A binder for this site has to meet two kinds of chemistry at once: strands, whose backbone can take hydrogen-bond partners, and helices that mix leucines with polar and charged side chains. The target is late endosomal/lysosomal adaptor and MAPK and MTOR activator 5 from Smittium culicis, and the binder is a 75-residue miniprotein.

Target sequence: MIHNNDIETEHAFARLCQDRSLSDVLVTTSDSAVIHCKGELFTPPQVSDLTLLAKESCQLLARNSAASQPPAHPNNIRVSVIVNNLNISLTPINDTLFTIASKLPRQN

Starting binder: VYYLKVRIRNDEGYTITFKFKLKKKKGGTYKIIKEDVIFEKKGKKIKKKLPFTVYVFIEIKNGEIPIRIKIKYKN

Predicted structure:
Amino acid sequence: MIHNNDIETEHAFARLCQDRSLSDVLVTTSDSAVIHCKGELFTPPQVSDLTLLAKESCQLLARNSAASQPPAHPNNIRVSVIVNNLNISLTPINDTLFTIASKLPRQN
Amino acid sequence: VYYLKVRIRNDEGYTITFKFKLKKKKGGTYKIIKEDVIFEKKGKKIKKKLPFTVYVFIEIKNGEIPIRIKIKYKN
């Protein structure tokens, strides 16, 4: 039986997979379990690291945004990581983490 | 030497941008030799002290970089 969120996740994954600029699309739970995956960039240890990065980023931003606000908005963040020619974007939505990667053209 | 940029953004217009310059140390770990942190709300820079220490691990494999980044901060 498919919940409404499961259907939306499946549609989002399918749309991301059609984007040829993305080399990797990864959909995981908050426990680092893989739901959907395209590409081979991320290994199981990196999946755990991505989950932790998203969690820590939510906490960091909650502590350093609107004064005295509790962490009631941890699901409304986006994390972008750029290193070398790799661009990684993490978007937590509810209990699901969407991670996408693209390779930027090399600069000699 | 590696350059790392991490940007964290929420729906309320708050953005934290980290820019790191990393130097490889013995044993494959990296040391942050320069960091810049920019806080913004709705495009306006906010002056804030950085209350945390950031640890960065980078693992490189076959021309692709699987990235391990750990963020820890002081209370």

All structures and binding effects here are computed, and none has been measured. Each variant is built on and compared with the reference, the best design up to that point. Substitutions are always in the binder.

## Ile8Val and Lys48Glu

Ile8, in the binder's first strand, rests against target Ser57, Leu61 and Val79, while loop residue Lys48 hydrogen-bonds to the backbone of target Asn64. In silico, this variant's affinity is on par with the reference.

Val8 keeps the same partners, suggesting that a slightly smaller branched side chain suffices. Glu48 gives up the hydrogen bond. Neither substitution is kept.

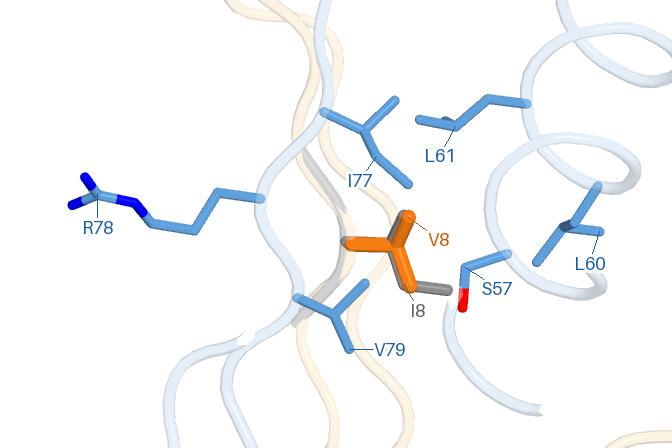
Ile8Val among target Ser57, Leu61 and Val79, with the old side chain gray, the new one orange and target residues blue. Each close-up shows one of several predicted models, with close polar atoms joined by dashes; the discussion ignores those that don't recur across predictions.

## Tyr2Phe and Lys5Arg

In the first strand, Tyr2 touches target Asn84, and Lys5 lies against target Ile82, pairing with its backbone. The predicted outcome is a wash, and the reference stays.

Phe2 also reaches target Val83. Arg5 loses the packing but retains the backbone bond, which needs no particular side chain.

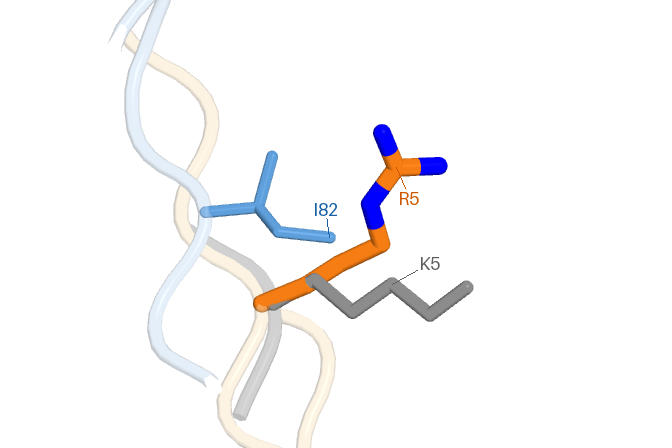
Lys5Arg beside target Ile82.

## Val6Leu and Pro51Asn

First-strand Val6 sits against target Val81, and loop residue Pro51 grazes target Asn64. With these substitutions, the binder is expected to bind about equally well.

Leu6 only brushes target Val79 to Val81, while binder Leu4 takes up packing on Val81, so one hydrophobic contact may replace another. Asn51 has no lasting contact. The reference is unchanged.

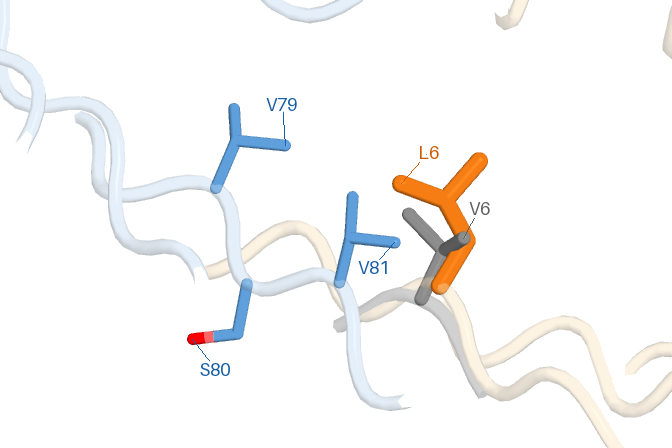
Val6Leu near target Val79, Ser80 and Val81.

## Tyr2His and Ile71Phe

Tyr2 contacts target Asn84, and Ile71, in the fifth strand, meets target Leu53. The modelled interface is likely about as good as the reference's.

His2 hydrogen-bonds to Asn84. Phe71 spreads over target Leu53, Glu56 and Leu60, and its backbone bonds to Glu56. The contacts do not explain why this brings no gain, and the variant is set aside.

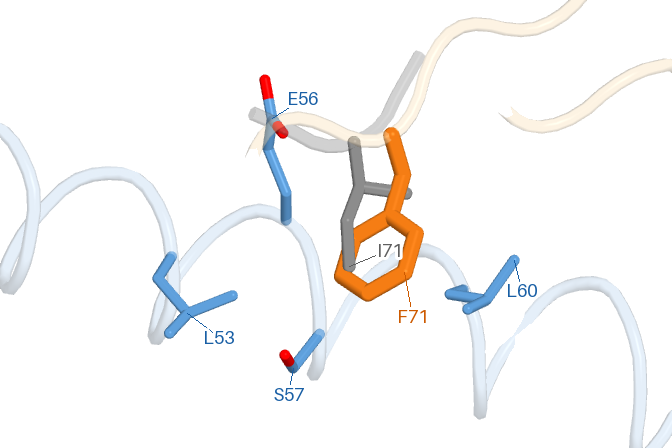
Ile71Phe with target Leu53, Glu56, Ser57 and Leu60.

## Arg9Ser and Phe52Val

First-strand Arg9 pairs with the backbone of target Arg78, and loop residue Phe52 leans on target Leu60. In this variant, predicted binding is stronger than in the reference, and both substitutions are carried forward.

The smaller residues preserve both contacts. Binder Asn10 now reaches target Ile77, binder Leu50 meets target Asn64, and the backbone of binder Ile69 bonds to target Gln46. Removing a positive charge beside Arg78 may ease repulsion, though neither substitution can be credited alone.

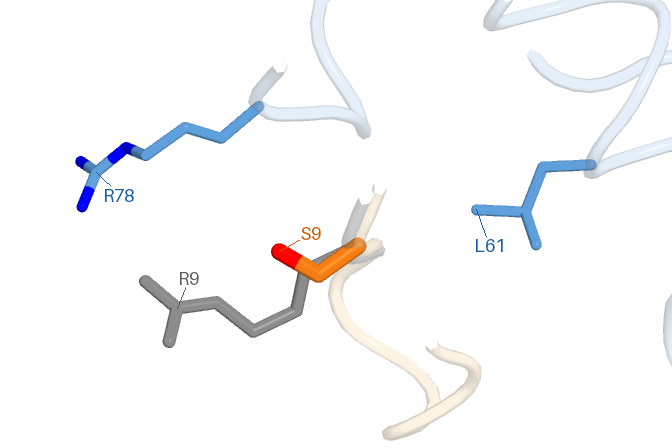
Arg9Ser near target Leu61 and Arg78.

## Pro66Ile and Lys70Arg

Loop residue Pro66 lies against target Leu86, and fifth-strand Lys70 against target Asp49. Following these substitutions, computed binding is essentially unaltered, so neither is adopted.

The binder shifts. Ile66 skims target Gln46, while Arg70 touches target Leu52 and forms a salt bridge with Glu56. Losses elsewhere, including binder Val52 on target Leu60, may offset the new ion pair.

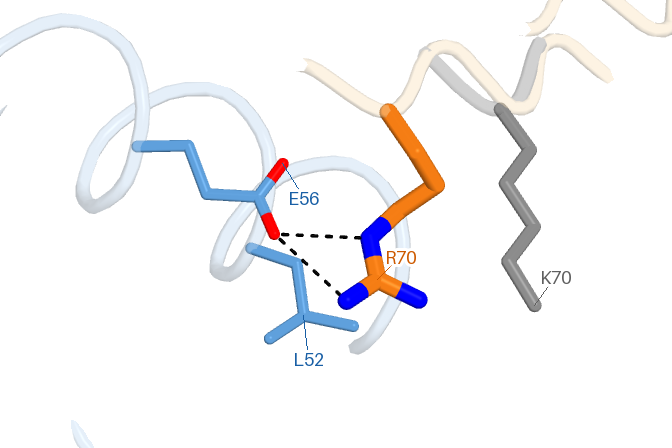
Lys70Arg with target Leu52 and Glu56, the old binder overlaid on the new pose.

## Ser9Lys and Pro66Ile

Ser9 makes the backbone bond to target Arg78, and Pro66 contacts target Leu86. The variant's computed affinity declines relative to the reference, which stands.

The binder docks differently: Lys9 leaves Arg78 and hardly reaches target Leu41 and Gln46, and Ile66 lands on target Ser80. Since Pro66Ile is tolerated in the preceding variant, the likelier cause is a positive charge returning beside Arg78, although the original arginine does hold the pairing.

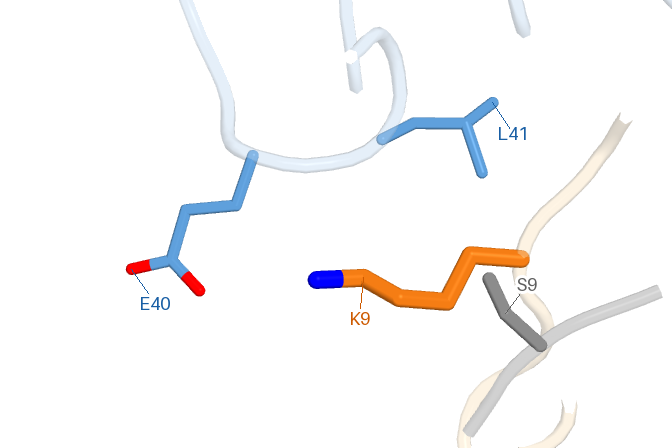
Ser9Lys with target Glu40 and Leu41, the old binder overlaid on the new pose.

## Ser9Met and Tyr73Asn

Ser9 pairs with target Arg78. Fifth-strand Tyr73 covers target Leu53, Glu56, Ser57 and Leu60, hydrogen-bonding to Ser57 and, through its backbone, to Glu56. Against the reference, the predicted outcome is a loss.

Met9 keeps the pairing and packs against Arg78, but Asn73 retains only Leu60. Losing the ring's broad cover of the helix is the probable cost. The variant is dropped.

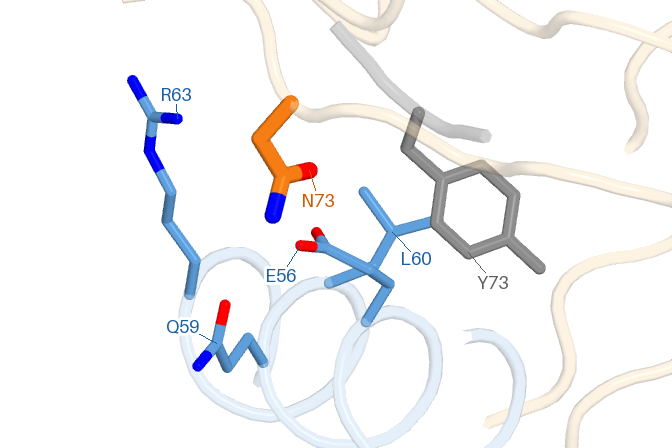
Tyr73Asn with target Glu56, Gln59, Leu60 and Arg63, the old binder overlaid on the new pose.

## Ser9Lys and Asn10Asp

Ser9 bonds to target Arg78, and its strand neighbor Asn10 touches target Leu61 and Ile77. With both replaced, the binder is expected to bind far worse, and the reference stays.

The binder moves, leaving Lys9 unpaired with only glancing contacts and Asp10 with no stable partner. Lysine again appears to unsettle the strand, and a carboxylate probably suits the hydrophobic surroundings of position 10 poorly.

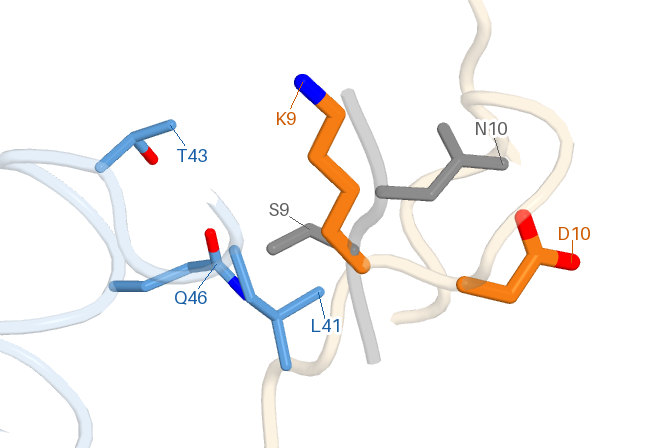
Ser9Lys and Asn10Asp with target Leu41, Thr43 and Gln46, the old binder overlaid on the new pose.

## Lys5Glu and Ile8Ala

Lys5 pairs with and lies against target Ile82, while Ile8 sits among target Ser57, Leu61 and Val79. The modelled interface is likely worse than the reference's.

Glu5 keeps only the backbone bond, and Ala8 only Leu61. Unlike valine, alanine seems too short to span the target's helix and strand, though the charge reversal may contribute. Neither is kept.

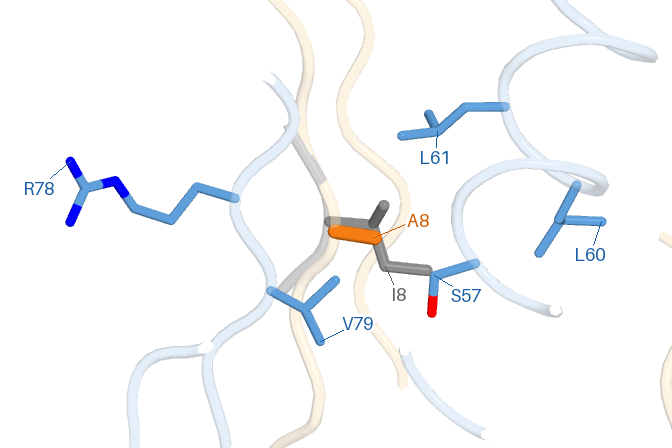
Ile8Ala among target Ser57, Leu61 and Val79.

## Ser9Gly and Tyr14Gln

Ser9 pairs with target Arg78. Second-strand Tyr14 rests on target Leu61 and Ser65 and bonds to the backbone of target Ala66. Predicted binding is weaker in this variant, so the reference holds.

Gly9 stays paired, while Gln14 offers just a hydrogen bond to Ser65. Lost aromatic packing, glycine's flexibility within a strand, or both could be responsible.

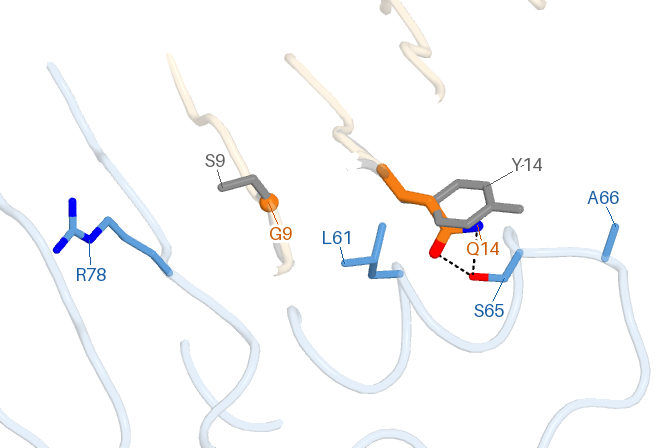
Ser9Gly and Tyr14Gln with target Leu61, Ser65, Ala66 and Arg78.

## Phe39Glu and Arg68Lys

Third-strand Phe39 touches target Asn64. Fifth-strand Arg68 lies on target Pro45 and forms a salt bridge with target Asp49. Following these substitutions, computed binding is reduced, and they are discarded.

Both new residues scarcely reach the target. Lysine keeps the charge but loses the bridge, perhaps for lack of arginine's reach. Removing the phenyl ring may matter as well.

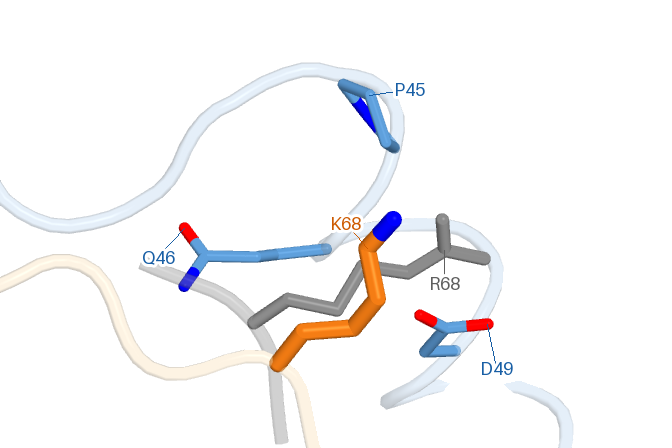
Arg68Lys near target Pro45, Gln46 and Asp49.

## Val1Gln and Val6Leu

Terminal Val1 has no lasting target contact, and in this reference Val6 only grazes target Val79 to Val81. In silico, affinity improves, and this variant becomes the reference.

Gln1 and Leu6 engage the target no more than before, but binder Leu4 gains packing on target Val81, while binder Lys5 loses its packing on target Ile82. The benefit may be indirect. However, the same Leu4 contact brings no gain when Val6Leu accompanies Pro51Asn, so the cause remains uncertain.

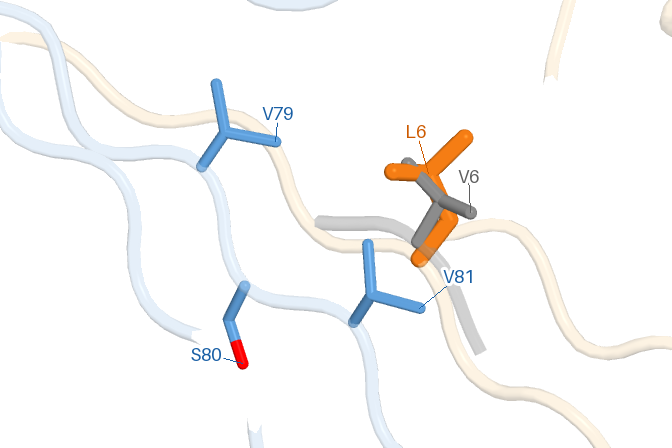
Val6Leu beside target Val79, Ser80 and Val81.

## Ile65Gln and Arg68Tyr

Loop residue Ile65 contacts target Lys103, and Arg68 engages target Pro45 and Asp49. The predicted outcome is neither gain nor loss, leaving the reference in place.

Gln65 largely lets go. Tyr68 lies over target Pro45 and Gln46 and hydrogen-bonds to Asp49, suggesting that a long neutral donor can stand in for the salt bridge.

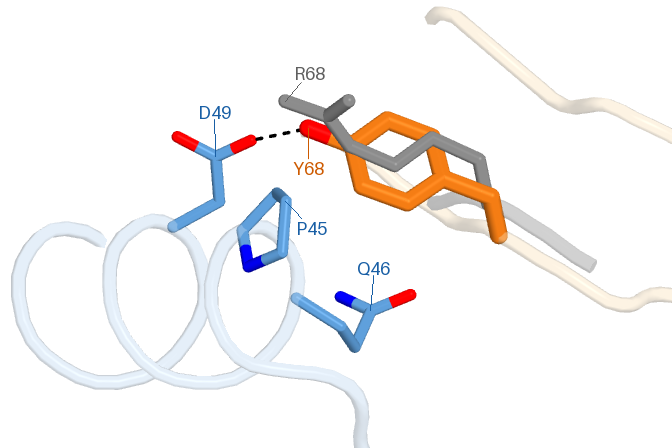
Arg68Tyr with target Pro45, Gln46 and Asp49.

## Lys5Ile and Ile8Asp

Lys5 pairs with target Ile82, and Ile8 nestles against target Ser57, Leu61 and Val79. With these substitutions, the binder is expected to bind far worse, and neither is retained.

The binder adopts a different pose, with Ile5 paired to target Ser80 instead. Asp8 touches target Leu61, Asn75 and Ile77 and hydrogen-bonds to Asn75. The strand plausibly slips out of register to avoid burying a charge, though Ile5 may play a part.

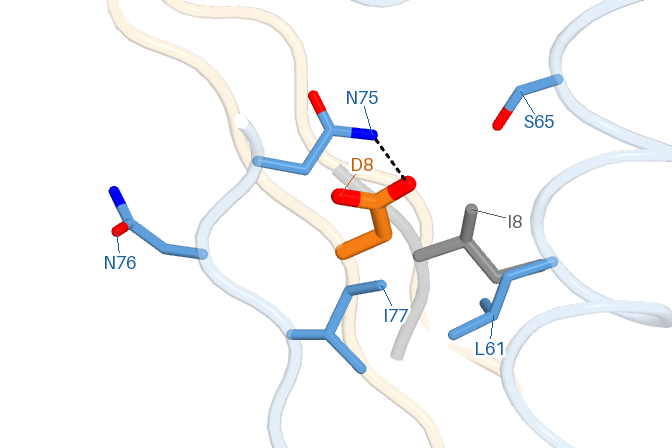
Ile8Asp with target Leu61, Asn75 and Ile77, the old binder overlaid on the new pose.

## Lys5Tyr and Tyr73His

Lys5 bonds to the backbone of target Ile82. Tyr73 spans target Leu53, Glu56, Ser57 and Leu60, with a hydrogen bond to Ser57. The modelled interface is likely poorer than that of the reference, which stays.

Tyr5 preserves the pairing. His73 bonds to Glu56 and touches Leu60 but abandons Leu53 and Ser57. As with asparagine, reduced cover of the helix is a plausible cause, though it is not isolated.

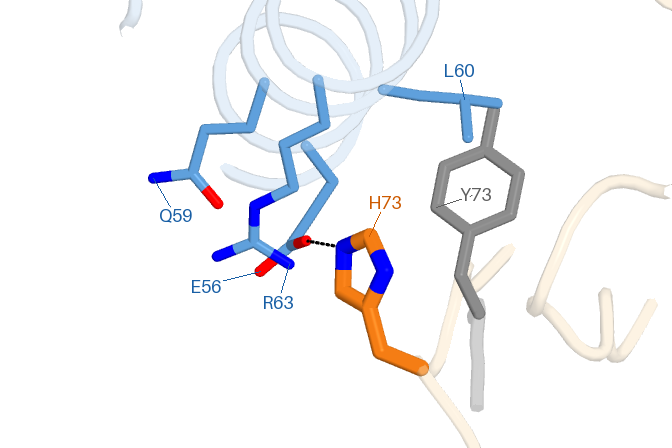
Tyr73His with target Glu56, Gln59, Leu60 and Arg63, the old binder overlaid on the new pose.

## The resulting design

The best design carries Val1Gln, Val6Leu, Arg9Ser and Phe52Val. It is predicted to bind far better than the start, with a confidently modelled interface.

Final binder: QYYLKLRISNDEGYTITFKFKLKKKKGGTYKIIKEDVIFEKKGKKIKKKLPVTVYVFIEIKNGEIPIRIKIKYKN

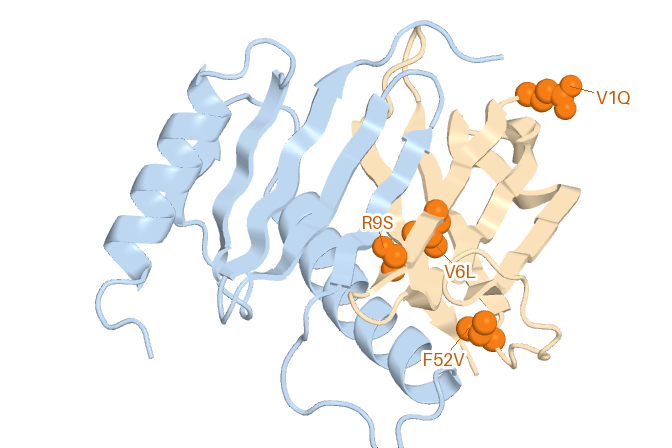
The final complex, with the target pale blue, the binder pale orange and side chains that differ from the start as orange spheres.

## What the target wants

The predictions favor a binder strand whose residues 5, 7, 9 and 11 pair with the backbone of target Ile82, Ser80, Arg78 and Asn76. Along it, they favor a branched hydrophobic side chain at position 8, isoleucine or valine, followed by serine at 9 and neutral asparagine at 10.

Against the target's helical surface, they favor tyrosine at binder position 73, covering target Leu53 to Leu60, and tyrosine at 14, by target Leu61. Binder position 68 does best with a long hydrogen-bond donor, arginine or tyrosine, that reaches target Asp49. Binder positions 2 and 71 tolerate the aromatic replacements tried.

Because substitutions come in pairs, single-residue lessons are inferences. With that limit, the predictions argue against alanine or aspartate at 8, lysine at 9, aspartate at 10, and smaller polar replacements for the binder's Tyr14, Phe39 and Tyr73. Both of the largest predicted losses put an aspartate where the binder's first strand meets hydrophobic target residues.